# Shaping a minibinder against ZntR_2

The surface of ZntR_2 that this binder covers is mostly helical, with nonpolar and aromatic side chains lying among charged residues and an exposed loop. The target comes from Alphaproteobacteria, and the sequence may be one domain of the protein. All structures and outcomes here are computed, and none has been tested experimentally.

Target sequence: MTERLDFKQMCARFDVTPRTLRHYEYIELLRPEREGRARFYGPREIARMTLILRGRKFGFSLEEIRQWLELYDADPEGRTQMETWVRLADRQLAELDERRRHLDEAIAELRALRDDVASNLTK

Starting minibinder, 82 residues: SNWNIMDINLFFQIYKLAKKGLEEGINLDKEMEKLAKKMSPEAQELYKEFAKYVKEKKGLTLKELEDRFYEILIKYLELMDR

Modelled complex:
Amino acid sequence: MTERLDFKQMCARFDVTPRTLRHYEYIELLRPEREGRARFYGPREIARMTLILRGRKFGFSLEEIRQWLELYDADPEGRTQMETWVRLADRQLAELDERRRHLDEAIAELRALRDDVASNLTK
Amino acid sequence: SNWNIMDINLFFQIYKLAKKGLEEGINLDKEMEKLAKKMSPEAQELYKEFAKYVKEKKGLTLKELEDRFYEILIKYLELMDR
Repeated sequence: MTERLDFKQMCARFDVTPRTLRHYEYIELLRPEREGRARFYGPREIARMTLILRGRKFGFSLEEIRQWLELYDADPEGRTQMETWVRLADRQLAELDERRRHLDEAIAELRALRDDVASNLTK
Repeated sequence: SNWNIMDINLFFQIYKLAKKGLEEGINLDKEMEKLAKKMSPEAQELYKEFAKYVKEKKGLTLKELEDRFYEILIKYLELMDR
């Protein structure tokens, strides 16, 4: 049994807009099979879409995602791909840690301001 | 639990060996099993499904091999997304 989705099924399966799916095709992150004007997505494209969306969830750019997806095809030993992934992950973790610290500061500041205002409501 | 990126990398290395074995008519089972032993238990069970399919499918084409590999990869990714 070979799973194959058409364009609308692909959008529904992954909860993405048609604009997003067409964009991924345009930049060649996905290469669906064409039958006339219809587009079909087999297991390879379904797996790639799953990996693309997970990378986006972690905050990787589409270029970073393309880089490590292409290494699966080109890197016979897999070591360069693992090293590249670690470097990308370290960079993204540092960025996320910095944003977390700023978010914690903003929450603390807003809470202090909120408490000040609330304490004045009893006047 | 989260994906193990080493598992994904090992799946692709195994796929490349299976493809080479099919294209060249050589048995690379030992090489694939060496890689599979490095996988998490969950990935190893899915590797066994893949390996069984490759061994039992008569007249296996490259397209059939590719489709089955990615079906197995999809199962792994969905299992780990929970």

The binder's first helix lies against target Y72, the loop from D75 to G78, M82 and W85. Its fourth helix runs past target P43, A47, T50 and L51. Each design makes substitutions in the parent sequence, meaning the best binder so far, and is compared with it.

## 1. Q13S + D67H + L73F

Binder Q13 rests against target E77, D67 against target T2 and P43, and L73 only grazes target A47. Replacing them is predicted to diminish binding, so the parent sequence stays.

S13 hydrogen-bonds to the backbone of target P76, and F73 reaches target A47 and L51. However, H67 keeps only P43, binder L77 shifts from L51 toward A47, and the salt bridge from binder K63 to target E33 disappears. These losses may outweigh the gains.

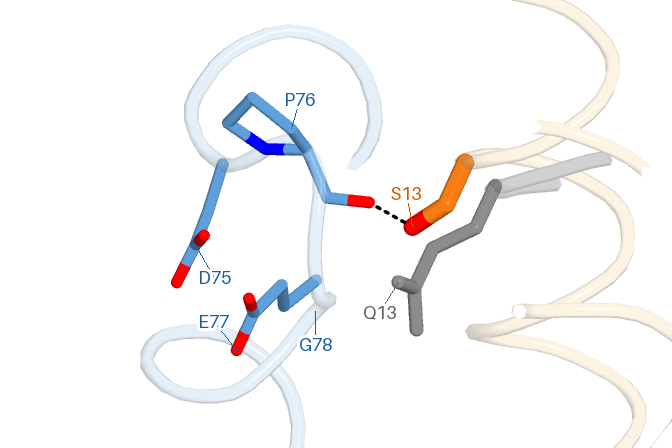
Q13S beside target D75 to G78, with the old side chain gray, the new one orange and target residues blue. The close-ups each come from a single predicted structure, whose polar contacts are dashed; the text follows the consensus of the predictions, so the two can differ.

## 2. I5D + Q13R + L77M

Binder I5 lies against target W85, Q13 against target E77, and L77 against target T50 and L51. The design is computed to be favorable and becomes the parent sequence.

D5 stays against W85, hydrogen-bonds to it and forms a salt bridge with target R54, while binder D81 loses its bridge to that arginine. A carboxylate plausibly suits this spot because both tryptophan and arginine donate hydrogen bonds. R13 adds a hydrogen bond to the E77 backbone, flexible M77 extends to target A47, and binder N9 gains a hydrogen bond to target Q81. Any of the substitutions could contribute.

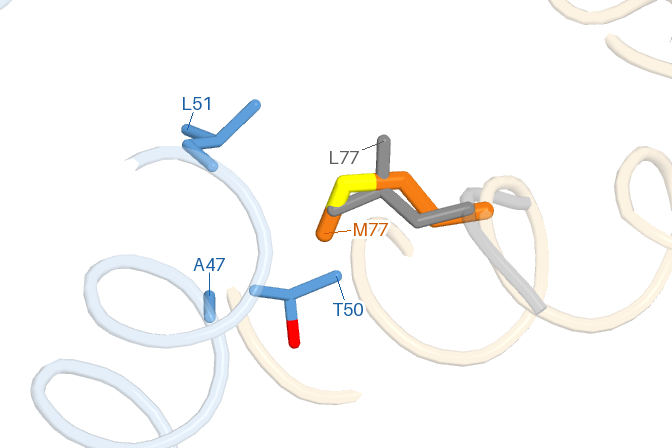
L77M with target A47, T50 and L51.

## 3. F12M + M77N

Binder F12 contacts target Y72, while M77 covers target A47, T50 and L51. This pair is predicted to diminish binding sharply and is dropped.

The binder has no reliable placement, so its contacts cannot be read. Short, polar asparagine is probably a poor match for the largely nonpolar patch, although F12M may share the responsibility.

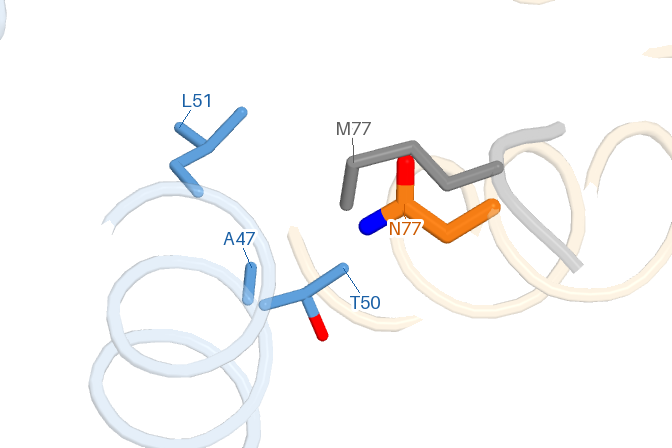
M77N with target A47, T50 and L51.

## 4. E66K + E71R + I74V

Binder E66 brushes target R44, E71 lies on target P43, and I74 sits against target P43, I46 and A47. The combination is computed to be strongly unfavorable and is discarded.

R71 and V74 keep the same partners, but K66 puts a positive charge near R44, and binder D67 loses P43. Minor gains appear at target G78 and A47. Repulsion from reversing two acidic residues is a plausible cause, and the smaller valine may also fit less snugly.

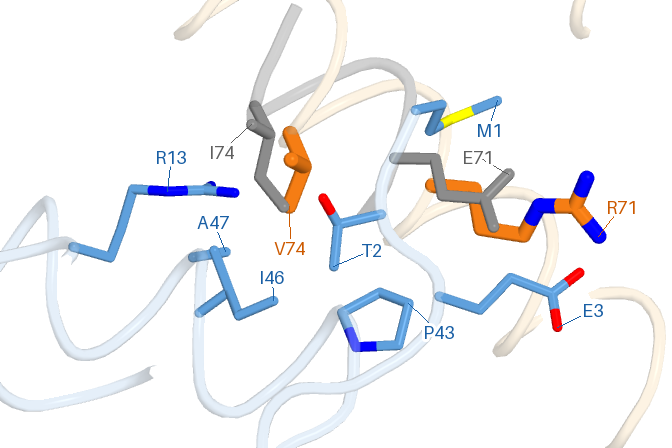
I74V and E71R near target E3, R13, P43, I46 and A47.

## 5. N2Q + D81L

Neither N2 nor D81 of the binder has a lasting contact with the target in the parent sequence. Changing both is predicted to boost binding, and both substitutions are carried forward.

Q2 lies against target R54 and hydrogen-bonds to it, perhaps because glutamine reaches one methylene farther than asparagine. L81 finds no consistent partner, and binder K16 slips off target D73. The R54 contact is the visible gain, but an indirect benefit from L81 remains possible.

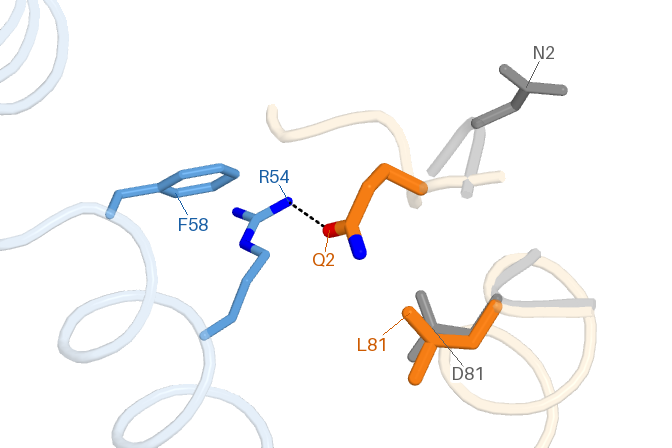
N2Q and D81L with target R54 and F58.

## 6. F12G + K34E

Binder F12 rests on target Y72, whereas K34, in the second helix, makes no persistent target contact. The result is computed to be highly unfavorable, and the parent sequence is retained.

G12 scarcely reaches Y72, E34 has no partner, and binder Q2 no longer lies against target R54. Lost aromatic packing could matter, as could an effect of the charge reversal on the binder's own fold. This pair cannot separate the two.

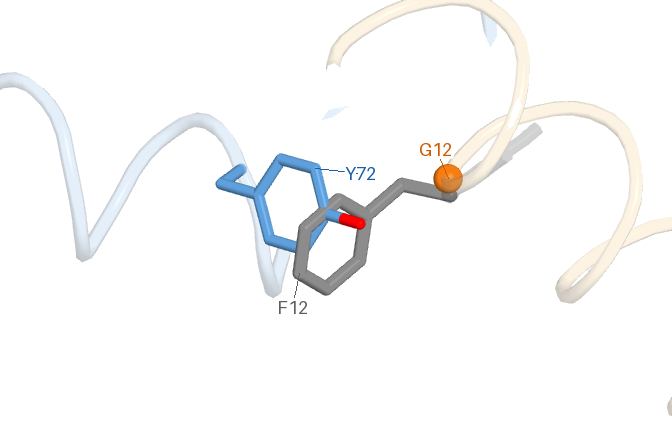
F12G beside target Y72.

## 7. M6R + N9R + E71F

Binder M6 and N9 both touch target M82, and N9 also hydrogen-bonds to target Q81 and the G78 backbone. Binder E71 lies on target P43. Together the substitutions are predicted to diminish binding greatly, and none is kept.

R6 loses its hold, R9 turns to target Y72, and F71 only skims target E3 and P43. Binder Q2 and W3 lose hydrogen bonds to target R54, despite new contacts elsewhere with Y72, D73 and P76. Long, charged arginines probably cannot reproduce the close fit around M82.

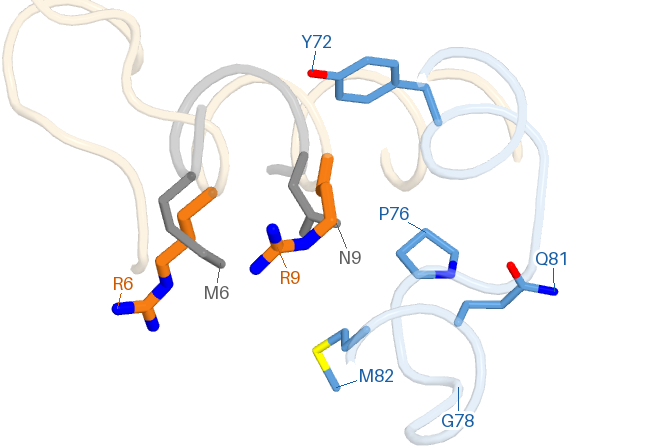
N9R and M6R near target Y72, P76, G78, Q81 and M82.

## 8. F12G + F69H + R82Q

Binder F12 contacts target Y72, while F69 and the terminal R82 have no regular partners on the target. This design is predicted to boost binding and becomes the parent sequence.

G12 again scarcely reaches Y72, but now H69 hydrogen-bonds to that tyrosine and binder Y70 lies against it. Binder I8 gains target W68, and Q82 remains unengaged. Removing the phenyl ring may leave room for Y72 to meet a polar partner. Since F12G also appears in design 6, its effect evidently depends on the accompanying substitutions.

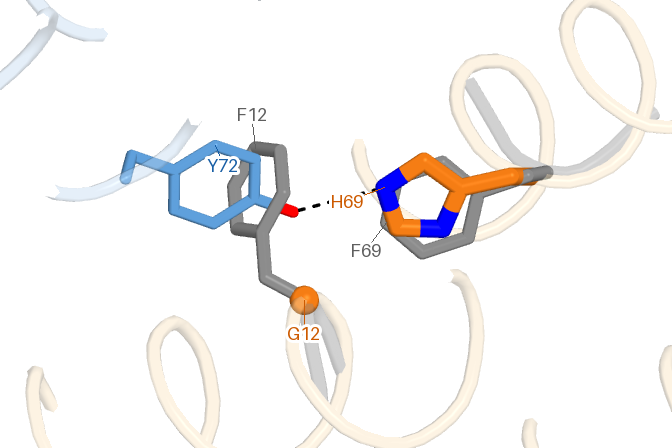
F12G and F69H around target Y72.

## 9. F11V + E66D + E71Y

Binder F11 grazes target Y72, E66 grazes target R44, and E71 rests on target P43. The calculation is strongly unfavorable, leaving the parent sequence unchanged.

No dependable complex emerges. Valine may weaken the binder's first helix, and tyrosine removes the charge at position 71, but no contacts are available to test either idea.

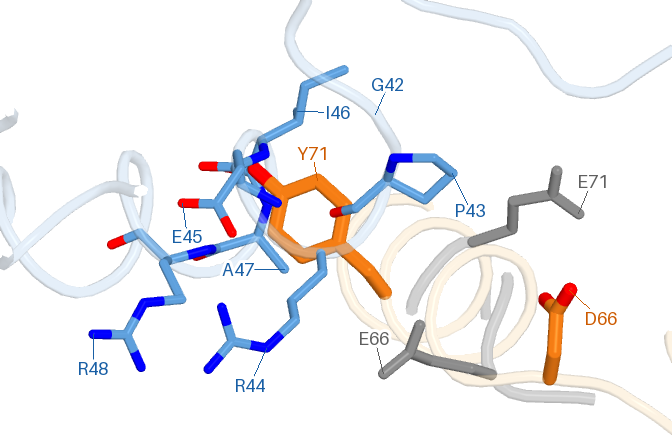
E71Y and E66D overlaid on the parent's pose, near target G42 to R48.

## 10. Q2E + D5Y + E66D

Binder Q2 hydrogen-bonds to target R54, D5 bridges R54 and target W85, and E66 brushes target R44. A large drop in binding is predicted, so the design is set aside.

Y5 lies against target W68 and W85 but makes neither the salt bridge nor the hydrogen bond. E2 hardly meets R54 despite its opposite charge, and D66 has no stable contact. The backbone of binder G12 gains a hydrogen bond to target Y72. The likely lesson is that added aromatic contact does not replace the polar network around R54.

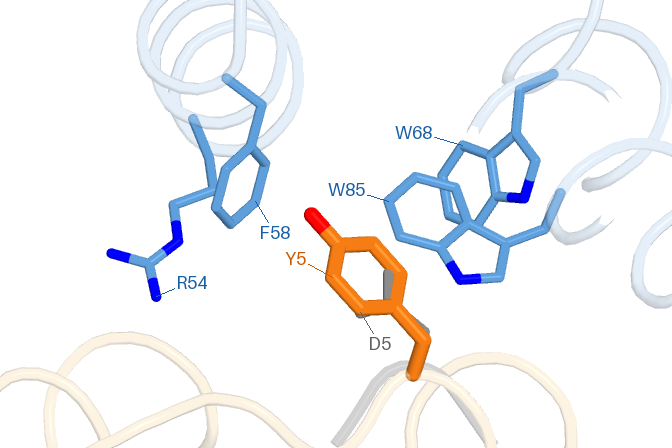
D5Y among target R54, F58, W68 and W85.

## 11. Y70K + E71F + E78M

Binder Y70 spans target P43, R44, A47 and Y72. E71 touches target P43, and E78 forms a salt bridge with target R13. Their replacement is computed to be very unfavorable and is not adopted.

The binder's position becomes uncertain. Losing a broad ring and two acids, while adding a lysine near R44, probably leaves the fourth helix poorly matched to this basic region.

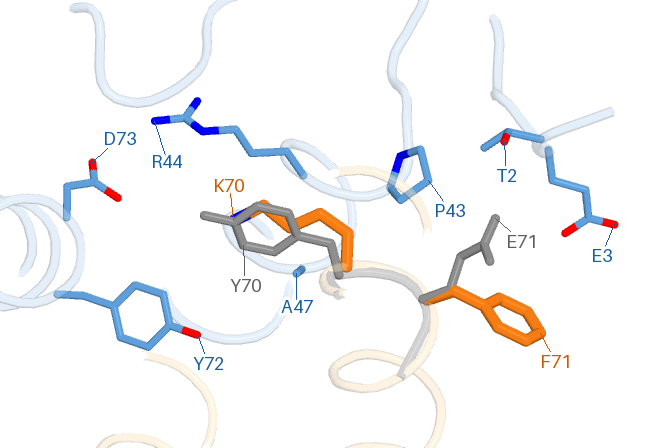
Y70K and E71F overlaid on the parent's pose, near target P43, R44, A47 and Y72.

## 12. D5N + F11R + Y70M

Binder D5 engages target R54 and W85, F11 skims target Y72, and Y70 lies between Y72 and target P43, R44 and A47. These substitutions are predicted to diminish binding severely and are discarded.

No trustworthy arrangement is found. Asparagine cannot form a salt bridge, methionine lacks tyrosine's flat face, and arginine puts charge in a formerly nonpolar position. Any of these could be responsible.

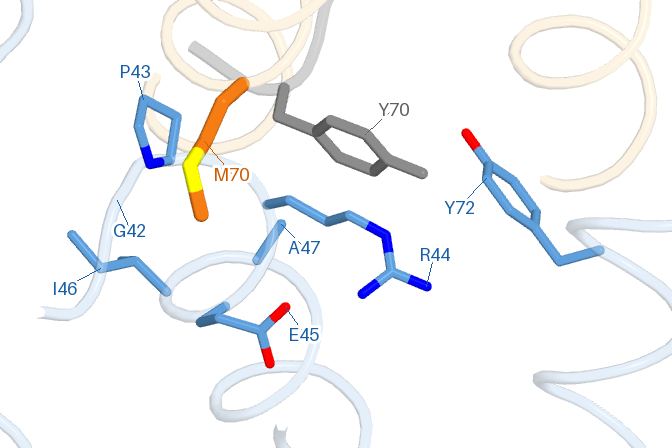
Y70M overlaid on the parent's pose, near target P43, R44, A47 and Y72.

## 13. G12S + Y70F + M77F

Binder G12 is just within reach of target Y72. Y70 touches target P43, R44, A47 and Y72, and M77 covers target A47, T50 and L51. The design is computed to be markedly unfavorable, and the parent sequence stands.

The model cannot place this binder with confidence. Y70F removes only a hydroxyl, but the other substitutions add bulk, so crowding is as plausible as a need for that hydroxyl.

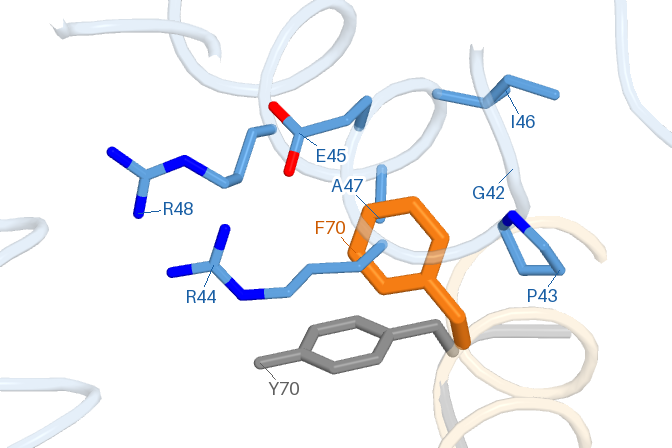
Y70F overlaid on the parent's pose, near target G42 to R48.

## 14. R13F + K16A

Binder R13 lies along target E77 and G78 and hydrogen-bonds to the E77 backbone. Binder K16 touches target D73 and bonds to the backbone of Y72 and D75. Substituting both is predicted to diminish binding steeply, and neither change is kept.

The complex is too uncertain to inspect. Neither new side chain can donate a hydrogen bond or complement the acidic loop, which probably explains the loss.

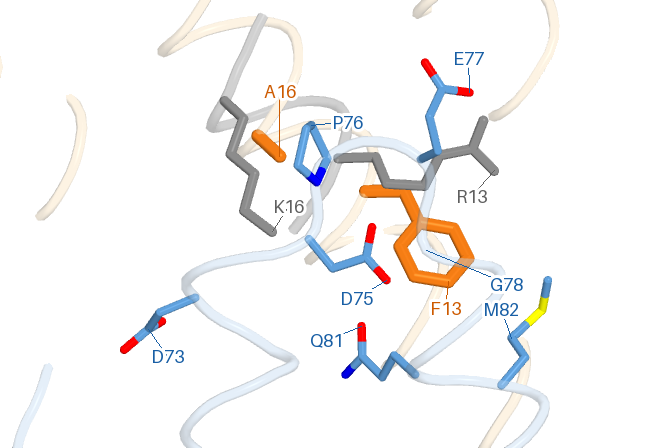
R13F and K16A beside target D73, D75 to G78, Q81 and M82.

## 15. K63P + D67S

Binder K63 forms a salt bridge with target E33, and D67 rests against target T2 and P43. This pair is computed to be unfavorable and is dropped.

P63 makes no sustained contact, and S67 only brushes P43. The missing salt bridge and reduced packing could account for the result, and proline may also disturb the helix.

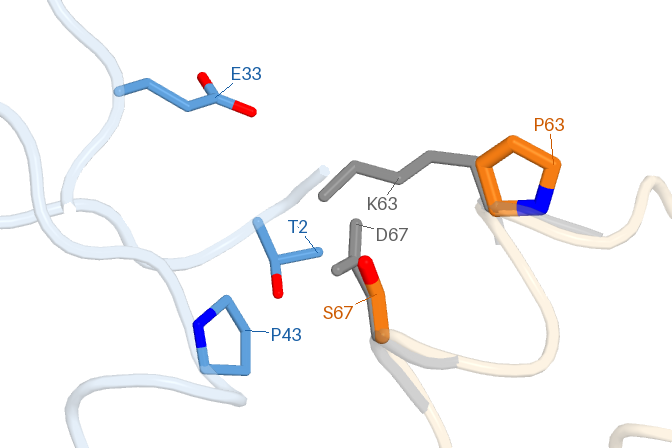
D67S and K63P with target T2, E33 and P43.

## 16. W3E + G12M + Y70K

Binder W3 covers target T50, L51 and R54. G12 grazes target Y72, and Y70 contacts target P43, R44, A47 and Y72. The predicted loss of binding is large, so the parent sequence remains.

No credible placement results. Two aromatic residues give way to charges, probably stripping away nonpolar contact, while methionine may crowd Y72.

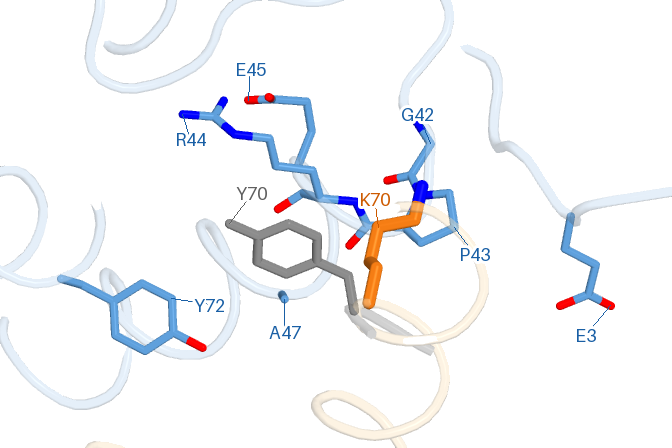
Y70K overlaid on the parent's pose, near target P43, R44, A47 and Y72.

## 17. D5M + K16F + D67T

Binder D5 bonds to target R54 and W85, K16 bonds to the backbone of target Y72 and D75, and D67 touches target T2 and P43. The set is predicted to diminish binding and is not retained.

M5 lies against target W68 and W85, F16 against target P76, and T67 against P43 alone. Binder Q2 loses its packing with R54, while the G12 backbone gains a hydrogen bond to Y72. As in design 10, nonpolar contacts seem a poor exchange for well-placed polar ones.

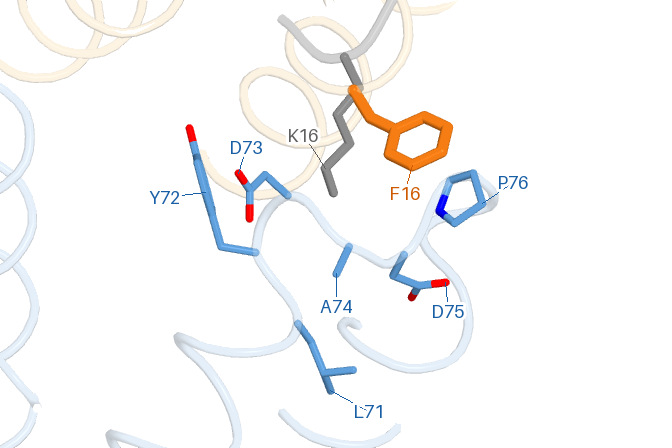
K16F beside target L71 to P76.

## What the target wants from a binder

Design 8 is the best overall, with a confidently modelled interface and far better predicted binding than the start. It carries N2Q + I5D + F12G + Q13R + F69H + L77M + D81L + R82Q.

Final sequence: SQWNDMDINLFGRIYKLAKKGLEEGINLDKEMEKLAKKMSPEAQELYKEFAKYVKEKKGLTLKELEDRHYEILIKYMELMLQ

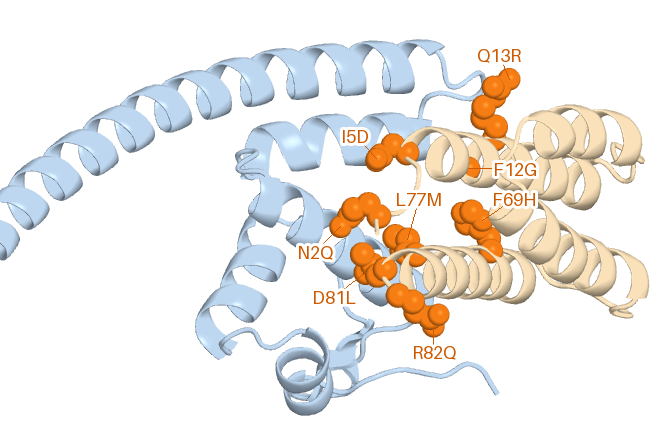
The final complex, with the target pale blue, the binder pale orange and side chains that differ from the start as orange spheres.

Because every design combines substitutions, preferences at single positions are inferences. Around target R54 and W85, the predictions favor hydrogen-bond acceptors, namely glutamine at binder position 2 and aspartate at 5, beside the broad ring of W3. Binder M6 and N9 suit the region around target M82. The target's acidic loop favors long, positive hydrogen-bond donors at binder positions 13 and 16. At target Y72, the favored arrangement pairs binder G12 with H69 and is flanked by I8 and Y70.

Along the fourth helix, the predictions favor binder Y70, I74 and flexible M77 over the largely nonpolar strip from target P43 to L51. Binder K63 and E78 pair with target E33 and R13, respectively, and the acids at binder positions 66, 67 and 71 appear worth keeping.

The predictions disfavor positive charge near target R44, arginines in place of binder M6 and N9, and greasy replacements for the polar residues at binder positions 5, 13 and 16. Every design that replaces binder Y70 or enlarges G12 also loses its reliable placement, so both are best left as they are.